# A minibinder for a streptococcal DNA repair protein, one side chain at a time

Let's begin with a phenylalanine. It sits near the N-terminus of our target, a DNA repair protein from Streptococcus, its hydrophobic ring set in a stretch rich in arginines. Beyond it runs a long helical surface where leucines and isoleucines mix with polar residues. Our minibinder lays its first helix along that surface and brings its second alongside the phenylalanine.

Nothing here has been measured: the structures and all effects on binding are computed predictions.

Here is the target: MSRSNFRRLKRIELYEIMLAQSKEIDRLRDELAKANEKLENQEIKLANAGSIAEASLSLTKVFEESQRAADLYLKNVKQMNGEAEYEKG

And here is the starting binder: SIEYKVLLANAQEFLSLYQTLLKMAKAIAKVNKGAIEKQIEGAGGQAKADLEQEIEDLEAGAAAKEKAIEAKIQVQKDNIAELEELIAEEES

Modelled complex:
Amino acid sequence: MSRSNFRRLKRIELYEIMLAQSKEIDRLRDELAKANEKLENQEIKLANAGSIAEASLSLTKVFEESQRAADLYLKNVKQMNGEAEYEKG
Amino acid sequence: SIEYKVLLANAQEFLSLYQTLLKMAKAIAKVNKGAIEKQIEGAGGQAKADLEQEIEDLEAGAAAKEKAIEAKIQVQKDNIAELEELIAEEES
């Protein structure tokens, strides 16, 4: 358990502590704002990645359908030639 | 005394703010660790070893920061307890 921090202090010393507390409150508010900004950037980054992922998924679906058609064609050619060219991609 | 009551109110505010900061620090560490873990799923060899080292470094840094915040929380809890006792003695 901690030592007594206040019992033996004179009134002027208590006022000095109160002044130091005001400075610490300002510092802590700044630290909290920075921490909150980091969390918002991570959430915004994840949300932007989600929105970008959705847009990319839509474009990827178009490319995947085009690629699937090309892969099916190559698969037929590979069956005739016996190569695993599909795995190289 | 009015001074003890002001100090008590301030200590209670500090406790709440530090507890919030601790929750934020834990959330940031958790998100950062999860991102590295996803990269590990696709990695092998030295790349995987490097990512595992990044997690160890992340966890060490997070633990140190959380320990520092927890120490400040404990200071405020101790201050609150002492100030409440002092106020009660004055009012008895």
């Amino acid at each position: 358990m901690s030592r007594s921090n206040f019992r033996r202090l004179k009134r002027i010393e208590l006022y000095e502590i109160m002044l130091a507390q005001s400075k610490e409150i300002d510092r802590l508010r700044d630290e909290l704002a920075k921490a909150n900004e980091k969390l918002e950037n991570q959430e915004i980054k994840l949300a932007n990645a989600g929105s970008i992922a959705e847009a990319s998924l839509s474009l990827t679906k178009v490319f995947e359908e085009s690629q699937r058609a090309a892969d099916l064609y190559l698969k037929n050619v590979k069956q005739m030639n016996g190569e695993a060219e599909y795995e190289k991609g | 005394s009015i001074e003890y009551k002001v100090l008590l109110a301030n200590a209670q505010e500090f406790l709440s703010l530090y507890q919030t900061l601790l929750k934020m620090a834990k959330a940031i560490a958790k998100v950062n660790k999860g991102a590295i873990e996803k990269q590990i799923e696709g990695a092998g060899g030295q790349a995987k070893a490097d990512l595992e080292q990044e997690i160890e470094d992340l966890e060490a840094g997070a633990a140190a920061k959380e320990k520092a915040i927890e120490a400040k929380i404990q200071v405020q809890k101790d201050n609150i307890a002492e100030l409440e006792e002092l106020i009660a003695e004055e009012e008895s």

Each variant adds a mutation to the working design, meaning the best binder so far, and is compared with it.

## L7A

With L7A, predicted binding to the target is diminished. Binder Leu7, early in the first helix, nestles among target Phe6, Leu14, Ile17 and Met18. Alanine offers that hydrophobic patch only a methyl group, probably leaving a gap, and the variant has no reliable placement on the target. We keep leucine.

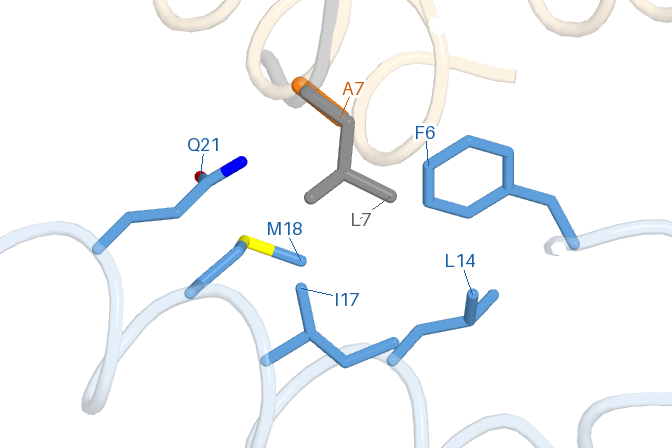
L7A, with the old side chain in gray, the new one in orange, and target Phe6, Leu14, Ile17, Met18 and Gln21 in blue. These views use one predicted model apiece and draw its polar contacts as dashes; only those that persist from model to model count as bonds in the text.

## E13D

If we make E13D, binding is probably untouched. Glu13, in the binder's first helix, has no consistent partner. The shorter aspartate keeps the charge and is modelled touching and hydrogen bonding to target Asn76, far along the sequence from the main site. That brings no evident advantage, so glutamate stays.

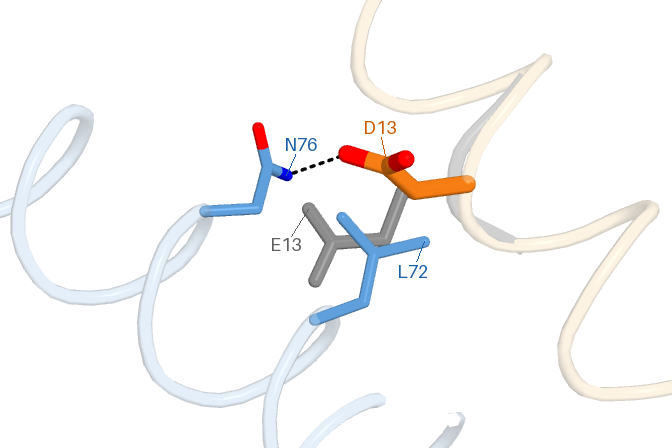
E13D, shown with target Leu72 and Asn76.

## L7W

The likely effect of L7W is that binding gets weaker. Where leucine fits against target Phe6, Leu14, Ile17 and Met18, tryptophan yields no convincing complex. Put this beside the alanine result, and the patch seems to care about size and shape as well as hydrophobicity. Binder Leu7 remains.

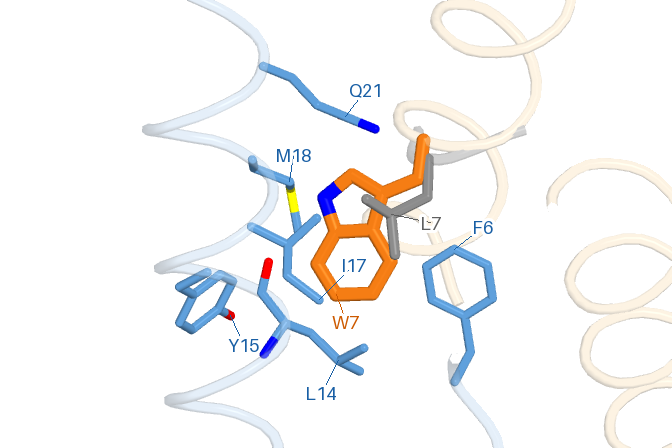
L7W amid target Phe6, Leu14, Tyr15, Ile17, Met18 and Gln21.

## Y18W

Carrying Y18W, the binder is predicted to interact more weakly than the working design does. Tyr18, midway along the first helix, rests on target Leu28 and hydrogen bonds to target Glu24. With tryptophan, the binding geometry becomes uncertain, perhaps because the double ring is too bulky here. We set it aside.

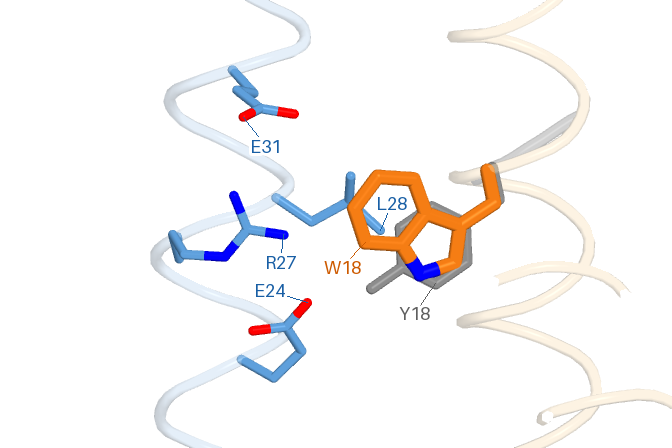
Y18W beside target Glu24, Arg27, Leu28 and Glu31.

## Y18K

The binder bearing Y18K is expected to stick less well than the working design. You might imagine lysine pairing with target Glu24, but no dependable bound arrangement emerges. A flexible, charged chain may be a poor replacement for the ring that covers target Leu28. Tyrosine stays.

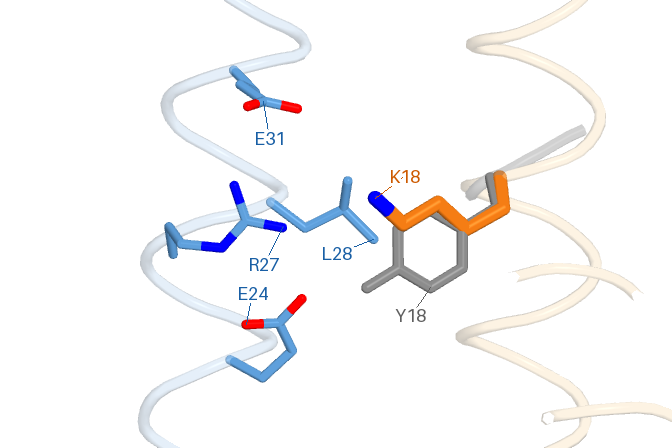
Y18K with target Glu24, Arg27, Leu28 and Glu31.

## N79T

The computed outcome of N79T is no real change in binding. We are now on the binder's second helix, where Asn79 hydrogen bonds to target Asn5 and touches target Phe6. Threonine keeps the ring contact and loses the hydrogen bond as the binder shifts position. That bond appears dispensable, but with nothing gained, we retain asparagine.

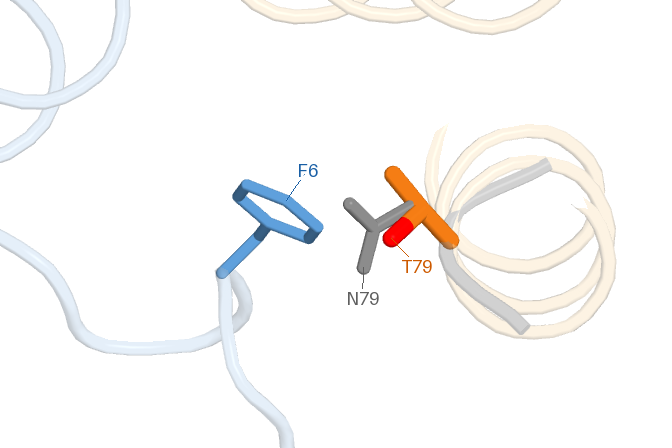
N79T next to target Phe6.

## Y4N

With Y4N, modelled binding is reduced. Tyr4, near the start of the first helix, lies against target Phe6 and Leu14. Asparagine is smaller and more polar, and the variant cannot be placed with confidence. Presumably those hydrophobic residues need the cover that the broad ring provides, so we hold on to tyrosine.

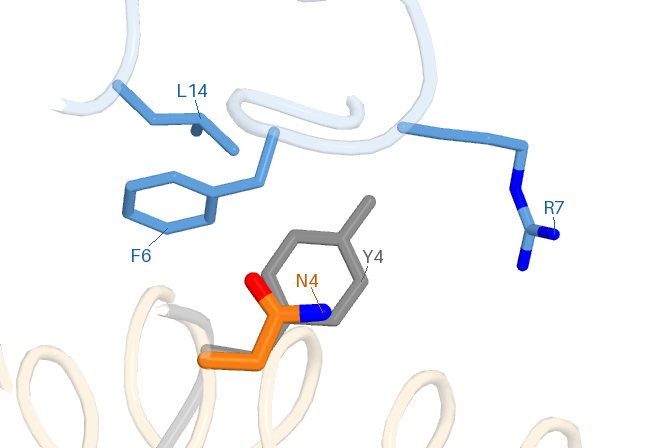
Y4N near target Phe6, Arg7 and Leu14.

## Y18F

If we make Y18F, binding probably stays about the same. Removing the hydroxyl ends the hydrogen bond to target Glu24, and in the shifted complex the ring has no lasting contact, even with target Leu28.

Elsewhere, binder Asn10 and Glu13 pick up target Ile25, while binder Ile28 leaves target Ala35 and Lys38, and binder Val31 leaves target Gln42. These changes may offset one another. The working design is unchanged.

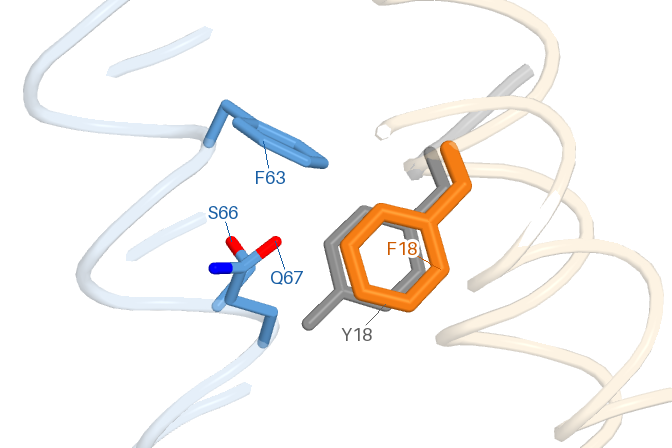
Y18F, shown with target Phe63, Ser66 and Gln67.

## Y18L

The likely effect of Y18L is that binding gets neither stronger nor weaker. Leucine cannot hydrogen bond to target Glu24, but it still meets target Leu28, now joined by binder Leu21. Binder Val31 trades target Gln42 for Ile44, and binder Glu3 and Phe14 lose their packing against target Arg11 and Gln21, respectively.

So position 18 seems to accept a moderately sized, largely hydrophobic side chain, aromatic or otherwise. We continue with tyrosine.

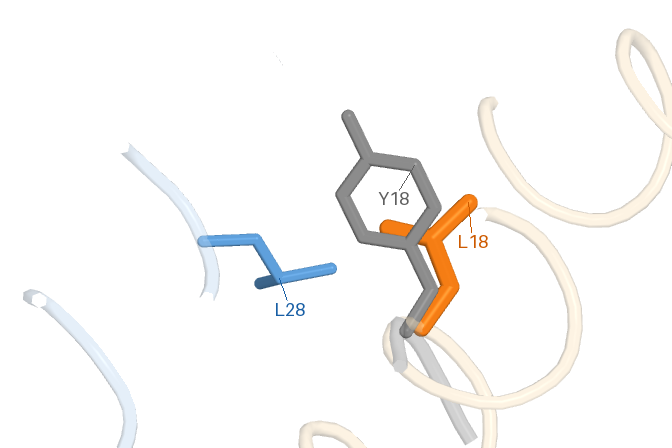
Y18L beside target Leu28.

## L17Y

Carrying L17Y, the binder forms a weaker predicted interaction than the working design. Leu17, in the middle of the first helix, meets target Leu28, the kind of pairing you often see between helices. Tyrosine gives no trustworthy bound structure; its longer ring and polar tip may fit poorly in this seam. We leave leucine in place.

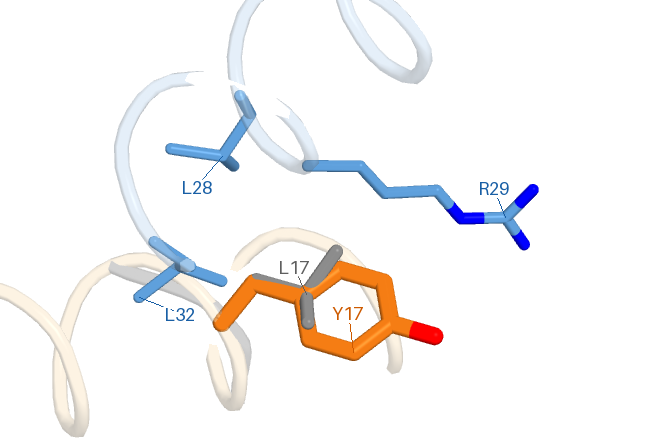
L17Y with target Leu28, Arg29 and Leu32.

## E3D

The binder bearing E3D is predicted to hold the target less well than the working design. Glu3, at the start of the first helix, forms a salt bridge with target Arg11, hydrogen bonds to target Tyr15, and lies against target Leu14 and Met18. Aspartate has the same charge, yet leaves the complex poorly defined. Being one methylene shorter, it probably lacks the reach. Glutamate stays.

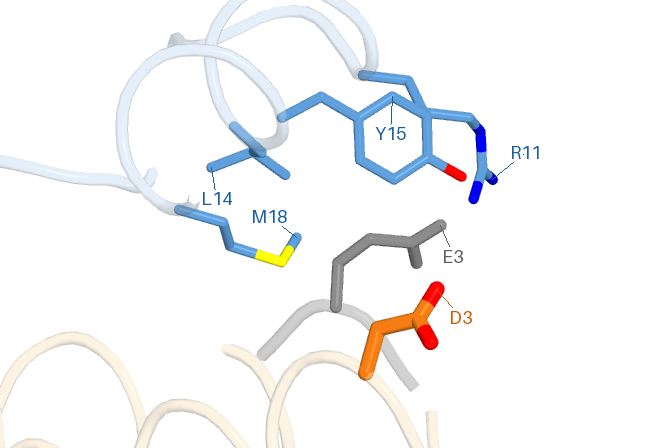
E3D among target Arg11, Leu14, Tyr15 and Met18.

## A35I

The predicted outcome of A35I is a gain in binding. Binder Ala35, toward the far end of the first helix, makes no persistent contact. Isoleucine reaches target Gln42, Lys45 and Leu46, and plausibly helps by extending the hydrophobic seam. Remember that even glutamine and lysine have carbon chains to pack against.

Farther back, binder Asn10 and Glu13 now touch target Ile25, and binder Leu17 touches target Arg29. Binder Lys65 is no longer close to target Lys38, which may ease a repulsion, although binder Tyr18 loses its hydrogen bond to target Glu24. This variant becomes the working design.

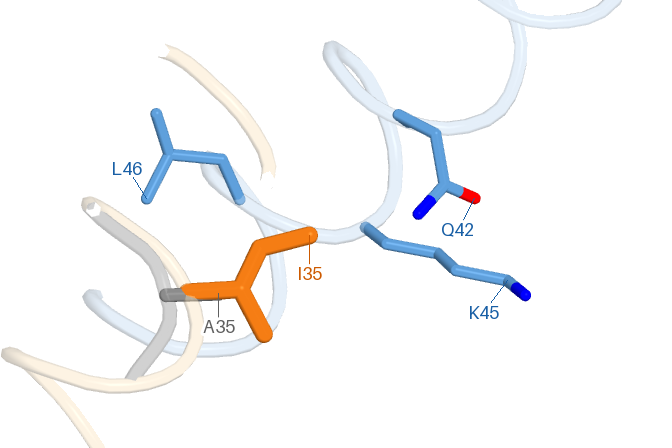
A35I alongside target Gln42, Lys45 and Leu46.

## N32V

With N32V, computed binding is diminished. Asn32, in the binder's first helix, hydrogen bonds to target Gln42, whereas valine can only lean against it. Losing the polar interaction may be the cost, and valine's branched shape is also a modest fit for helices. We keep asparagine.

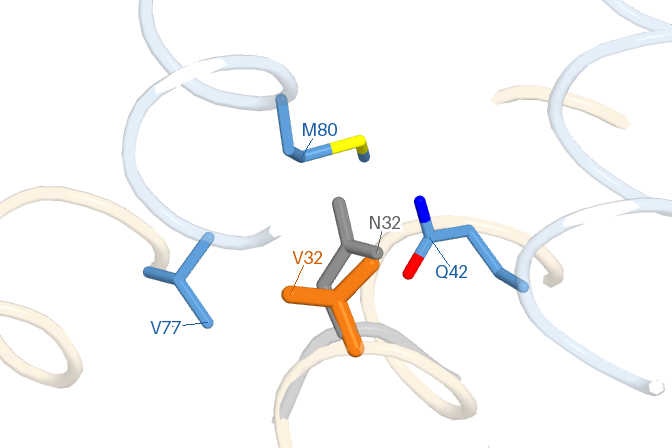
N32V, shown with target Gln42, Val77 and Met80.

## E89D

If we make E89D, binding is probably compromised. Glu89, near the end of the second helix, forms a salt bridge with target Arg7, and so does aspartate. The only contact lost is a distant one, between binder Asn10 and target Ile25, so the contacts don't clearly explain this result. We stay with glutamate.

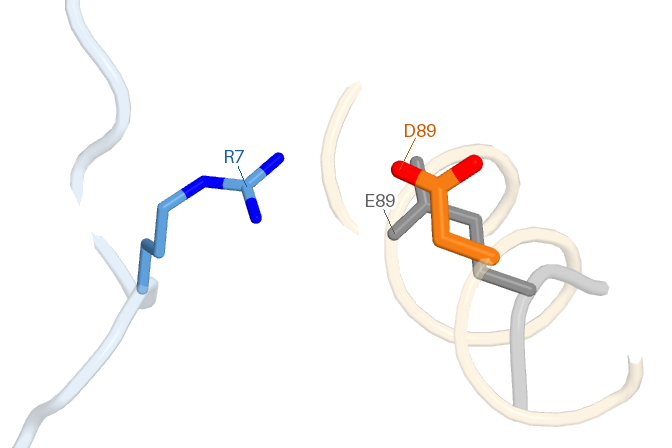
E89D next to target Arg7.

## F14L

The likely effect of F14L is that binding gets much stronger. Binder Phe14, in the first helix, lies across target Gln21, Glu24, Ile25 and Leu28. Leucine gives up Leu28 and keeps the rest.

Now consider the neighbours. Binder Leu7 gains a backbone hydrogen bond with target Gln21, and binder Tyr18 both packs against target Glu24 and recovers its hydrogen bond there. A reasonable reading is that the smaller side chain lets the helices settle together. We carry F14L forward with A35I.

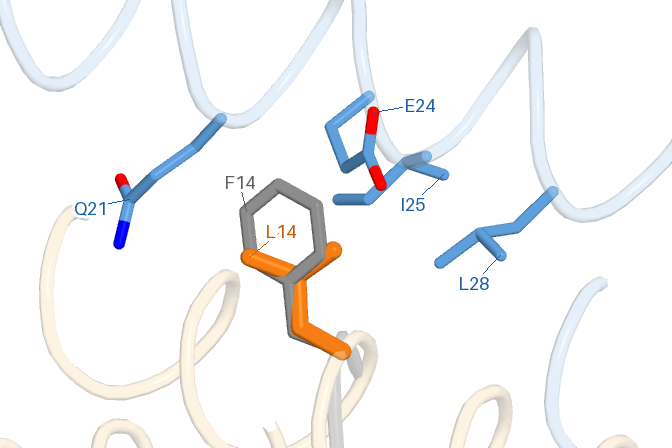
F14L facing target Gln21, Glu24, Ile25 and Leu28.

## D78G

Carrying D78G, the binder is expected to bind about as strongly as the working design. Neither aspartate nor glycine at this second-helix position engages the target consistently. Binder Glu82 gains a hydrogen bond to target Ser4, and glycine generally loosens helices, but no net effect is apparent. Aspartate is retained.

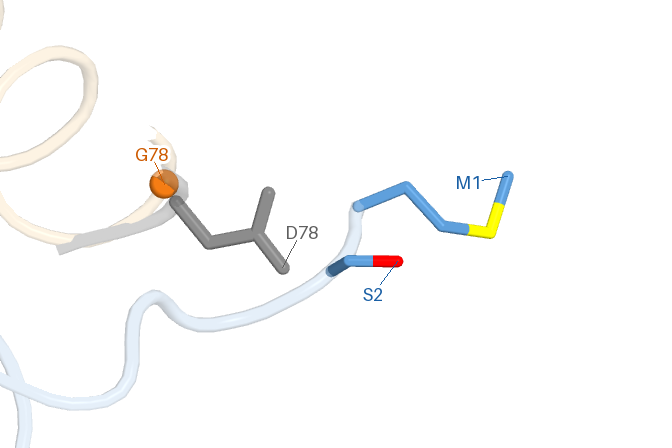
D78G, shown with target Met1 and Ser2.

## Y18F revisited

The binder bearing Y18F, now alongside A35I and F14L, is predicted to stick about as well as the working design. This time the ring stays against target Glu24 and Leu28, giving up its hydrogen bond, while binder Lys38 picks up target Gly50. Again the hydroxyl looks optional, and we do not adopt the mutation.

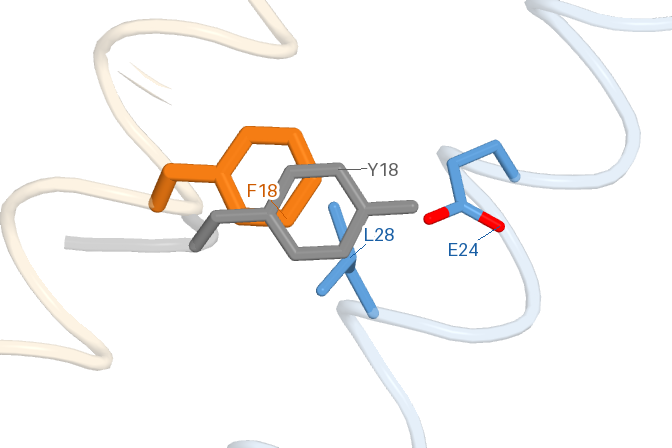
Y18F beside target Glu24 and Leu28.

## What this target wants from a binder

The best design overall combines A35I and F14L. It is predicted to bind far better than the start, with a confidently modelled interface.

Here is its sequence: SIEYKVLLANAQELLSLYQTLLKMAKAIAKVNKGIIEKQIEGAGGQAKADLEQEIEDLEAGAAAKEKAIEAKIQVQKDNIAELEELIAEEES

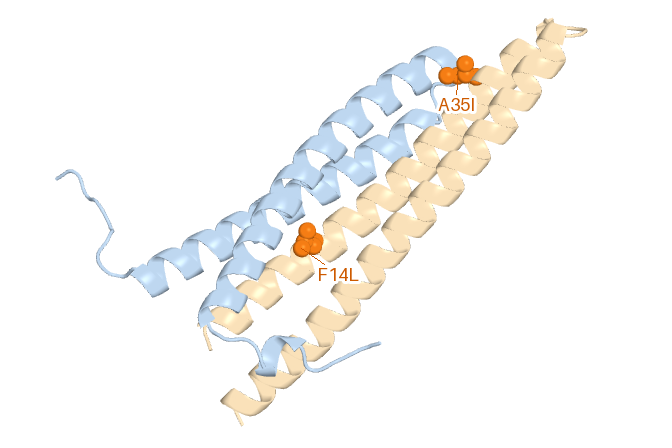
The whole final complex, with the target in pale blue, the binder in pale orange, and the side chains from F14L and A35I as orange spheres.

Let's return to target Phe6. Around that ring and the neighbouring hydrophobic patch, the predictions favor tyrosine at binder position 4 and leucine at 7, with binder Leu83 and Leu86 adding cover from the second helix. They also favor glutamate over aspartate at positions 3 and 89, opposite target Arg11 and Arg7.

Along the middle, they favor leucines at binder positions 14 and 17, facing the target stretch from Gln21 to Leu32. Position 18 is more forgiving, accepting tyrosine, phenylalanine or leucine. At the far end, they favor isoleucine at 35, reaching target Gln42 and Leu46, and asparagine over valine at 32. Binder Leu21, Met24, Ile28 and Val31 fill the seam in between, though no variant tests them.

What should you avoid? The predictions argue against tryptophan at 7 or 18, tyrosine at 17, phenylalanine at 14 and lysine at 18, and against trimming the side chains at 4 and 7. Overall, they favor a long stripe of mostly medium-sized hydrophobic residues, with acidic side chains long enough to meet the target's arginines comfortably.